Redesigning a Two-Helix Minibinder Against a PemK/MazF-Family Toxin

Target, a PemK/MazF-family toxin from Acidithiobacillus: MDTQISAGDIVKVPFPTDDGRTLPHYGVVVLVESTFGGEVVTVTYGSSKKVSISGHLAHEMVLWEKEDLEAAGLSQPTRFDFKVTARFRPEECAQIGGLRLDDPVTMGKLRRALGAVHGF

Binder, the 63-residue starting design: MTNLERLRALFEEAKRSGKNAIYVALFYAEQVLAKLRRRGGPEEDIREVERIIEELRELKRRR

A model of the two together, with the target as the first chain:
């Protein structure tokens, strides 16, 4: 029960590729929906490749500072693309950490990315 | 899925978990409320979102 996946968590998920296979990627949980068939978790695509603190897109969030990476369970700077998502069952998500959303800088990054995706 | 529907799901999640979901739900609630007020309704949706904000603020205070 108690390792409940929730929005703001960092998870490792089997992210789908175009060829029908999956590759493990880190992602931010953006929504958990309860259905009669169980929970469905929406997760962003994350990558440690091509990470730029100043050059990332409006719908991307970059974690770079040691404190943010430690909270997230990450060992390297990582970008999350909030326009690229997939849906998973909770048992497919390995929770490794979370965002520091009580930190205004981190919350600001999330607000920017979600605003870009949803037109806020 | 509408942003109001997302807010409802996030609110249930925030009540259940009491973690980061509170912050995410509050952000959506503020945006949804601002849009509803600009449009002038529906009034029942405005009241729902105002109630959600009150409850989320209480949850955040208890952390």
């Amino acid at each position: 029960m108690d390792t409940q996946i929730s929005a703001g968590d960092i998870v490792k998920v089997p992210f789908p590729t175009d060829d029908g296979r999956t590759l493990p990627h880190y992602g931010v949980v953006v929504l958990v929906e309860s259905t009669f068939g169980g929970e469905v978790v929406t997760v962003t695509y994350g990558s440690s490749k091509k990470v730029s603190i100043s050059g990332h897109l409006a719908h991307e969030m970059v974690l770079w500072e040691k404190e943010d990476l430690e909270a997230a369970g990450l060992s390297q700077p990582t970008r999350f693309d909030f326009k690229v998502t997939a849906r998973f069952r909770p048992e497919e998500c390995a929770q490794i950490g979370g965002l520091r959303l009580d930190d205004p800088v981190t919350m600001g990054k999330l607000r920017r990315a979600l605003g870009a995706v949803h037109g806020f | 899925m509408t942003n109001l529907e997302r807010l409802r799901a996030l609110f249930e999640e925030a009540k259940r978990s009491g973690k980061n979901a509170i912050y995410v739900a509050l952000f959506y609630a503020e945006q949804v409320l601002a849009k509803l007020r600009r449009r002038g309704g529906p009034e029942e949706d405005i009241r729902e979102v105002e109630r959600i904000i009150e409850e989320l603020r209480e949850l955040k205070r208890r952390r």

Toxins of this family typically cut RNA. Nobody has measured any binding here: the structures and the outcomes alike are computed.

Let's look at the site. The target offers a loop, Q4 to A7, running into strand residue G8; a strand with L31, V32 and E33, and E39 nearby; a second loop from L99 to D102; and a helix from M107 to H118, with F120 beyond it. The binder lays two helices across this. Helix 1 brings N3, R6, L10, E13 and R16. Helix 2 brings N20, Y23, V24, F27, Y28, E30 and Q31. Each step below mutates the incumbent, the best design so far, and at first that is the starting design.

1. The first step combines L10E and V24I. On helix 1, L10 rests against the target's L31; on helix 2, V24 meets A7. This pair in the binder, when compared with the incumbent, produces much looser predicted binding, so the incumbent stays. E10 still touches L31, and I24 reaches A7, L101 and L110, but M1 loses L31 and E33. A likely reason is that E10 sets a charge against greasy L31, though the pair isn't separated.

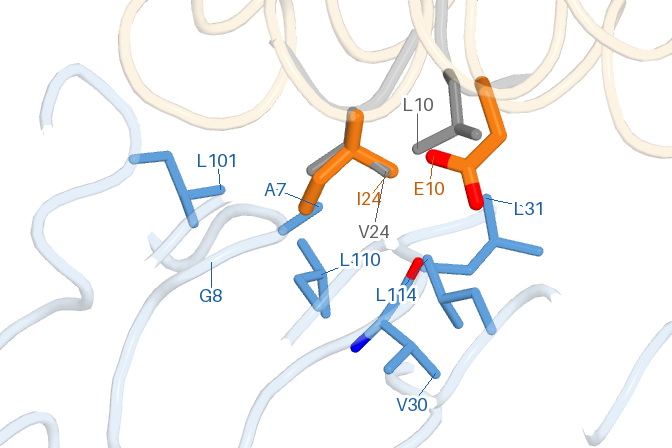
V24I and L10E in close-up, with old side chains gray, new ones orange and target residues such as A7, L31 and L101 blue. The close-ups each come from a single predicted structure, whose polar contacts are dashed; only those that persist from model to model count as bonds in the text.

2. Next come R6K and A21N. R6, on helix 1, lies against L31 and H118; A21, on helix 2, just grazes A7. Variant R6K with A21N on the binder; predicted affinity sharply decreased relative to the incumbent, which stays. The model can't place this variant reliably, so there are no new contacts to read. Lysine keeps the positive charge of R6, so lost charge isn't the explanation, and the contacts offer no other.

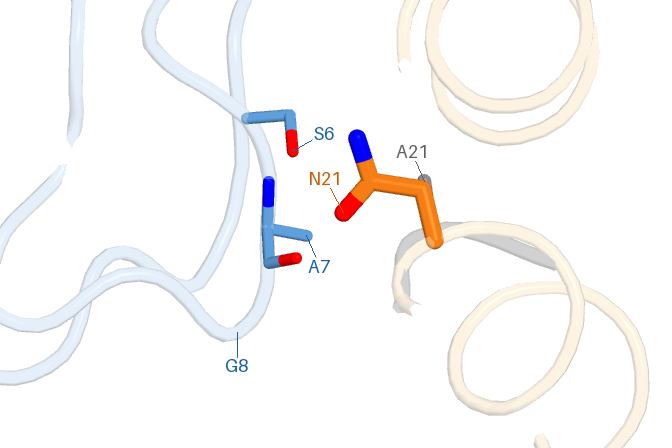
A21N laid onto the earlier design's pose, near S6, A7 and G8 of the target.

3. Now A21S and Q31F. A21 has that slight contact with A7, and Q31, late in helix 2, touches F120. In the A21S, Q31F variant, the binder's modelled hold on the target is far weaker, and the incumbent stays. The backbone of S21 hydrogen-bonds to the backbone of A7, and F31 still meets F120. But the whole pose shifts, and N3 loses F120 while R16 loses its packing against Q4. Which mutation causes the shift, the contacts don't say.

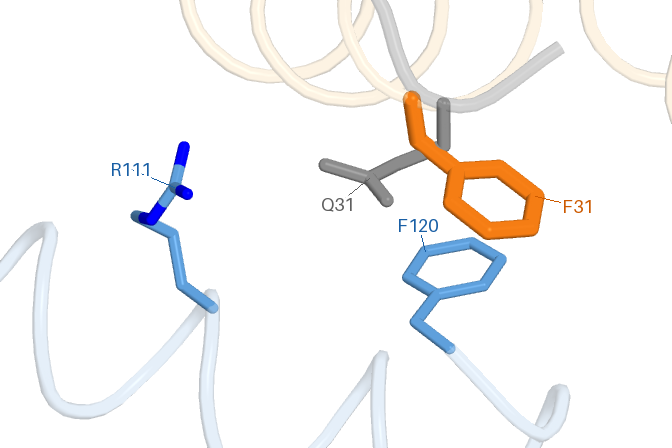
Q31F in close-up, with R111 and F120 of the target.

4. Here is a single mutation, F27W. F27 sits mid-helix 2 and fills a greasy patch made by M107, R111, L114 and F120. F27W in the binder, when compared with the incumbent, produces looser predicted binding, and the incumbent stays. W27 keeps all four neighbors. What goes is next door: Y28 loses L114 and its hydrogen bond to H118. Tryptophan's extra bulk may be what disturbs it.

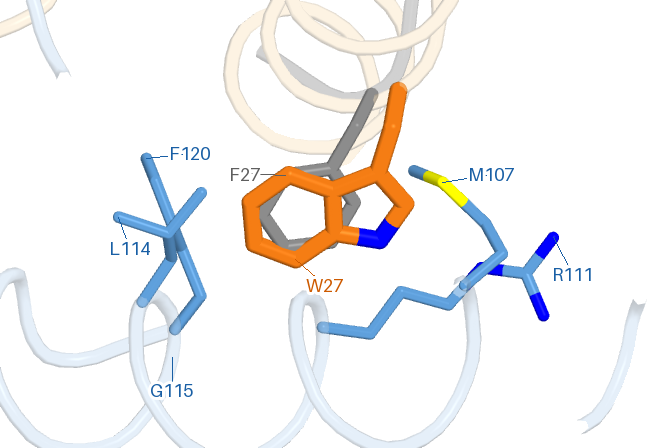
F27W in close-up, with M107, R111, L114, G115 and F120 of the target.

5. V24E and F27Y go in together. V24 faces A7, and F27 fills the patch we just saw. Variant V24E with F27Y on the binder; affinity, as predicted, greatly decreased relative to the incumbent, which stays. The modelled pose isn't trustworthy enough to list contacts. Glutamate brings a charge to a spot where valine met a small nonpolar residue, which may hurt, but F27Y could share the blame.

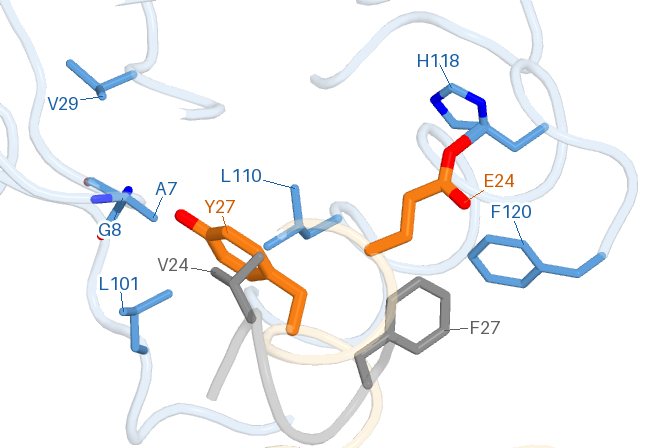
F27Y and V24E in close-up, with target residues including A7, L101, H118 and F120.

6. Y28K stands alone. Y28, on helix 2, touches L114, H118 and F120, and hydrogen-bonds to H118. In the Y28K variant, the binder's predicted hold on the target is far weaker, so the incumbent stays. Again no dependable pose emerges. Lysine trades an aromatic ring for a charged chain, probably a poor match for L114 and F120.

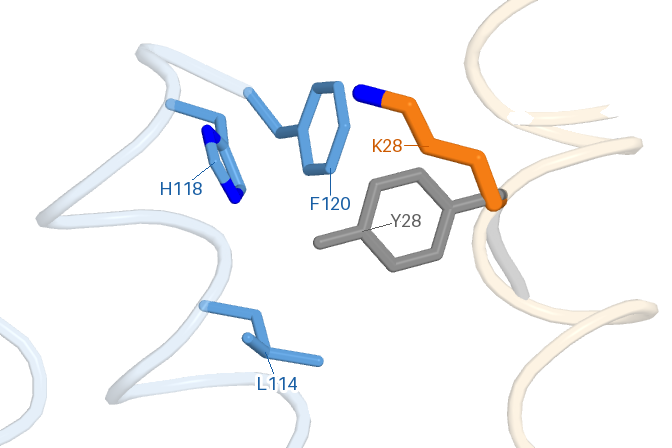
Y28K laid onto the earlier design's pose, with L114, H118 and F120 of the target.

7. S17T and N20L come next. S17, in the loop between the helices, brushes S6. N20 opens helix 2, where its side chain hydrogen-bonds to the backbone of G8 and L99 and also touches L101. The pair in the binder, when compared with the incumbent, produces much looser predicted binding; the incumbent stays. The variant's pose is too uncertain to interpret. Leucine's side chain can't hydrogen-bond, a plausible cost, though S17T is there too.

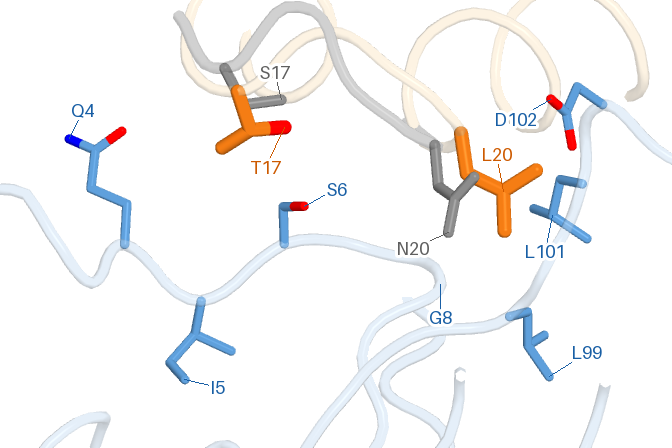
N20L and S17T laid onto the earlier design's pose, near S6, G8, L99 and L101 of the target.

8. This step pairs A9R with Q31Y. A9, on helix 1, lightly touches L31 and V32; Q31 touches F120. Variant A9R with Q31Y on the binder; modelled affinity strongly decreased relative to the incumbent, which stays. No contacts can be read with confidence. A long, charged arginine may sit badly beside L31 and V32, but the two mutations aren't told apart.

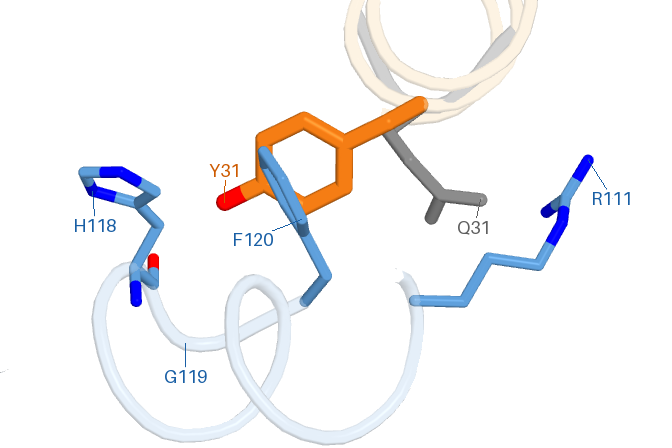
Q31Y laid onto the earlier design's pose, with R111, H118, G119 and F120 of the target.

9. R6I and N20F are next. R6 lies against L31 and H118, and N20 holds the backbone of G8 and L99. In the R6I, N20F variant, the binder's hold on the target is computed to be far weaker, and the incumbent stays. The pose is unreliable once more. Like leucine, phenylalanine has no side-chain group to replace asparagine's hydrogen bonds, though R6I may matter as well.

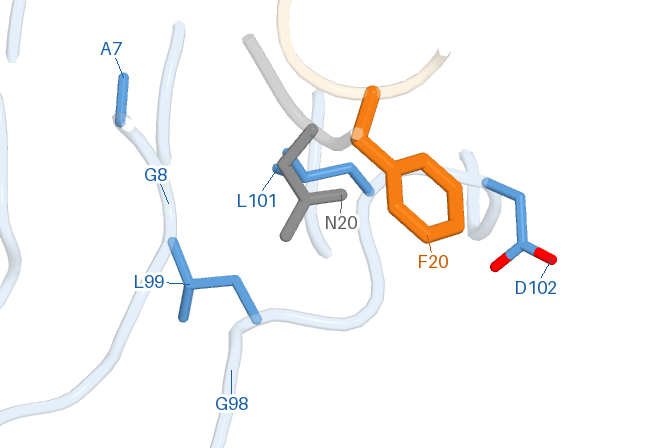
N20F in close-up, with target residues including G8, L99, L101 and D102.

10. We move to helix 1 with L10I and R16F. L10 meets L31. R16 hydrogen-bonds to Q4 and forms a salt bridge with E39. These two in the binder, when compared with the incumbent, produce much looser predicted binding, so the incumbent stays. I10 keeps L31, but F16 only skims Q4, and E13 loses its hydrogen bond to the backbone of V32. Phenylalanine has no charge to answer E39, the likelier problem.

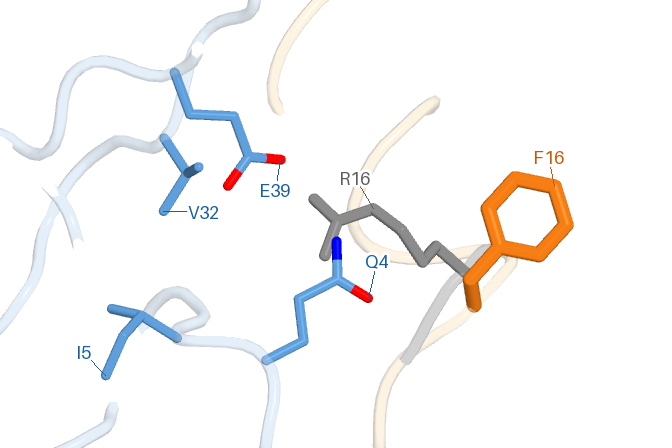
R16F in close-up, with Q4, I5, V32 and E39 of the target.

11. L10A and E13F stay on the same helix. L10 meets L31; E13 touches S6, A7 and V32, and its side chain hydrogen-bonds to the backbone of A7 and V32. Variant L10A with E13F on the binder; predicted affinity much decreased relative to the incumbent, which stays. A10 hardly reaches L31. F13 keeps S6 and V32 but can't make those hydrogen bonds, and N20 loses G8. Either mutation could be responsible.

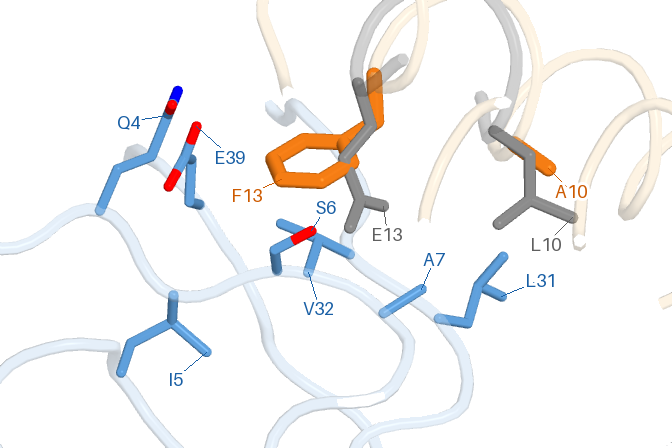
E13F and L10A in close-up, with target residues including S6, A7, L31 and V32.

12. R6Y and Y28H now. R6 touches L31 and H118, while Y28 covers L114, H118 and F120 and hydrogen-bonds to H118. In the R6Y, Y28H variant, the binder's expected hold on the target is far weaker; the incumbent stays. The model gives no contacts worth trusting. Histidine is smaller and more polar than tyrosine, so it may cover L114 and F120 less well, but R6Y clouds the reading.

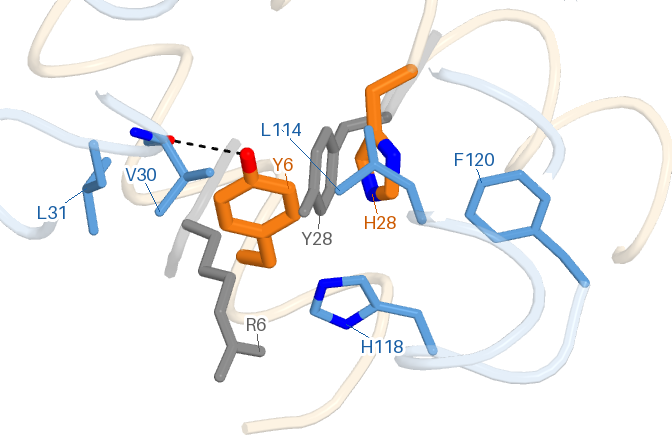
R6Y and Y28H in close-up, with V30, L31, L114, H118 and F120 of the target.

13. Back to position 13, with E13D alone. E13 touches S6, A7 and V32, and hydrogen-bonds to the backbone of A7 and V32. E13D in the binder, when compared with the incumbent, produces tighter predicted binding, so it is carried forward and becomes the new incumbent. D13 keeps S6 and the hydrogen bond to the backbone of A7 but gives up V32, and N3 loses F120. The contacts are fewer, so they don't explain the gain.

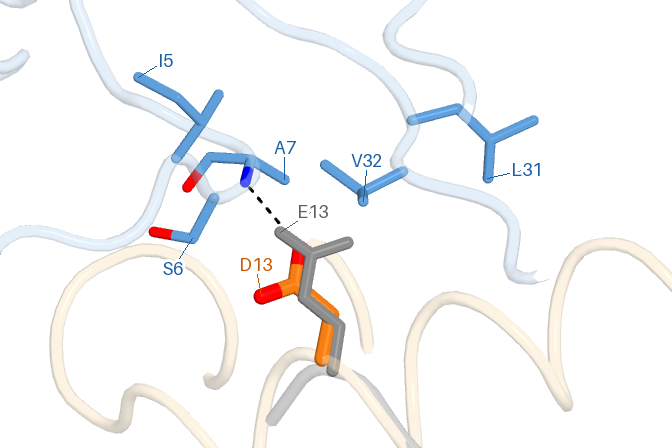
E13D in close-up, with I5, S6, A7, L31 and V32 of the target.

14. On that new incumbent, the same position takes D13Q. D13 touches S6 and hydrogen-bonds to the backbone of A7. Variant D13Q on the binder; predicted affinity decreased relative to the incumbent, so D13 stays. Q13 hydrogen-bonds to the backbone of both I5 and A7 and regains V32. Elsewhere, R16 loses Q4 and Y23 loses M107. Glutamine is neutral, and the missing negative charge may count.

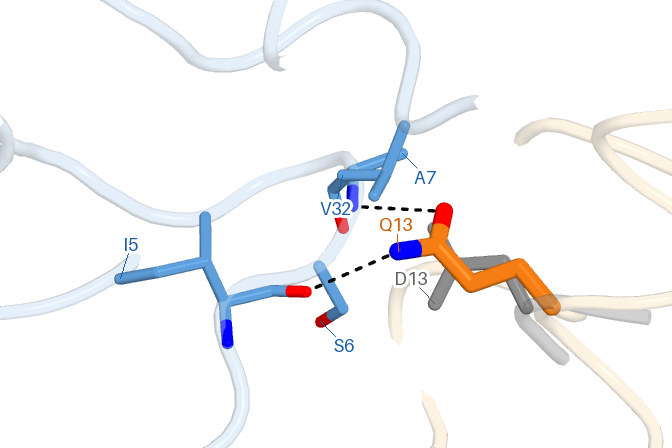
D13Q in close-up, with I5, S6, A7 and V32 of the target.

15. N20V tests position 20 by itself. N20's side chain still hydrogen-bonds to the backbone of G8 and L99, and touches L101. In the N20V variant, the binder's modelled hold on the target is far weaker, and the incumbent stays. There is no pose to rely on, but valine can't make those side-chain hydrogen bonds, which probably matters.

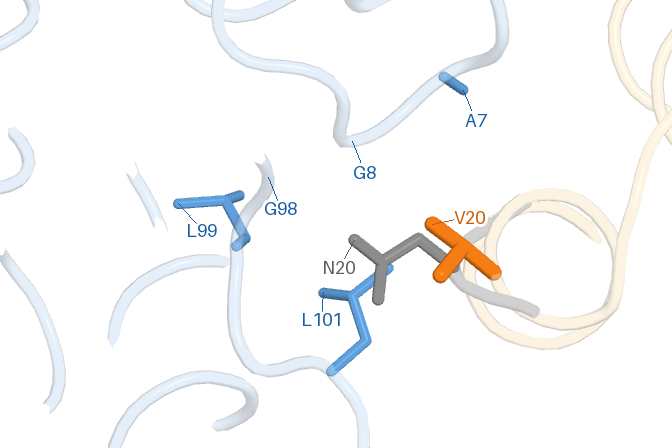
N20V in close-up, with A7, G8, G98, L99 and L101 of the target.

16. A9I and Y23L go in together. A9 lightly touches L31 and V32; Y23, on helix 2, touches L101, D102 and M107. The pair in the binder, when compared with the incumbent, produces roughly equivalent predicted binding, so neither is carried forward. I9 now reaches L31 and E33, while L23 keeps only L101. A gain on one helix may offset a loss on the other, but the pair can't show it.

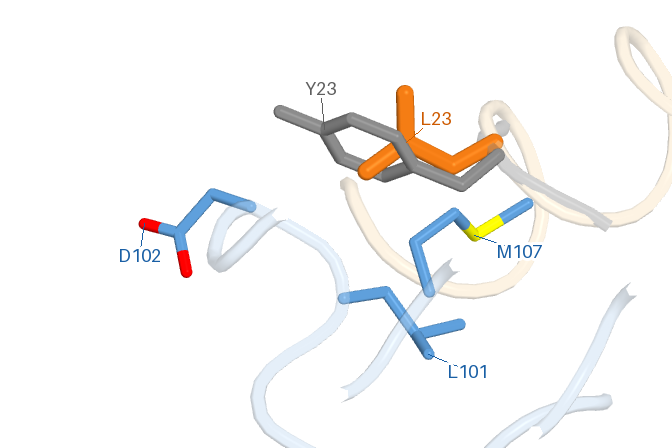
Y23L in close-up, with L101, D102 and M107 of the target.

17. A9I returns, this time with V24I. A9 has its light touch on L31 and V32, and V24 meets A7. Variant A9I with V24I on the binder; predicted affinity increased relative to the incumbent, so both are carried forward. I9 reaches L31 and E33, I24 reaches A7, L101 and L110, and N3 regains F120. Larger greasy side chains probably cover more of the target's nonpolar surface, though the credit can't be divided.

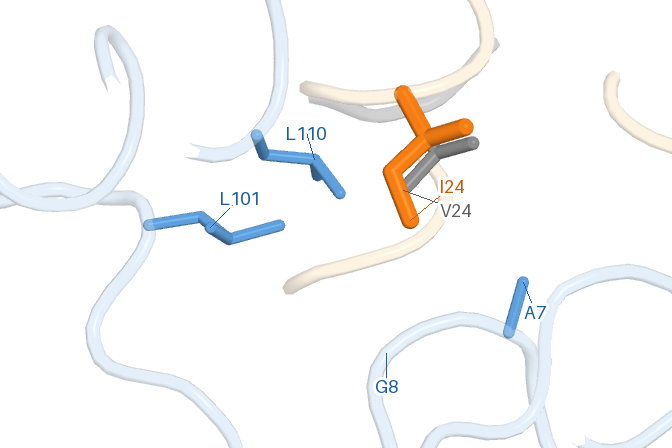
V24I in close-up, with A7, G8, L101 and L110 of the target.

That last variant is the overall best. It carries E13D, A9I and V24I, and is predicted to bind far better than the starting design.

Final design: MTNLERLRILFEDAKRSGKNAIYIALFYAEQVLAKLRRRGGPEEDIREVERIIEELRELKRRR

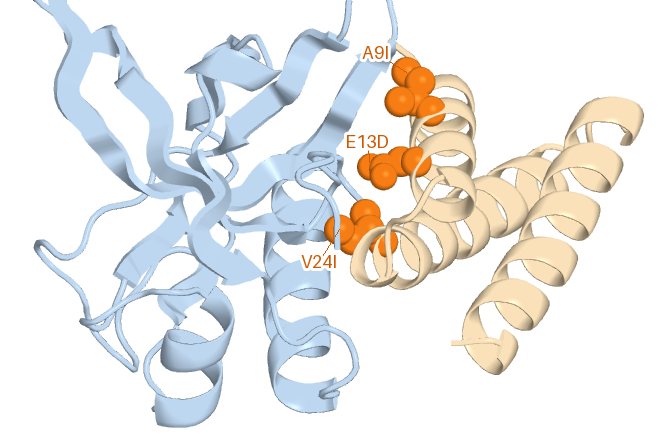
The whole final complex, with the target pale blue, the binder pale orange, and the side chains that differ from the start as orange spheres.

So what does this target want from a binder? On helix 2, the predictions favor asparagine at position 20, whose side chain holds the backbone of G8 and L99; valine alone fails there, and leucine and phenylalanine fail in pairs. They favor tyrosine at 28 against L114, H118 and F120, and phenylalanine at 27, where even tryptophan costs something. At 24, isoleucine suits A7, L101 and L110, though it wins only alongside A9I and loses alongside L10E.

On helix 1, they favor a short acid at 13, beside S6 and A7: aspartate beats both glutamate and glutamine. Isoleucine at 9 looks useful against L31, with the same doubt about shared credit. Keeping R6, L10, R16 and Q31 is the cautious choice, since every change there sits in a losing pair, never tested alone. What to avoid, on these predictions, is losing the hydrogen bonds at 20 or the aromatic ring at 28, and, more tentatively, putting charge against the greasy surface around L31 and A7.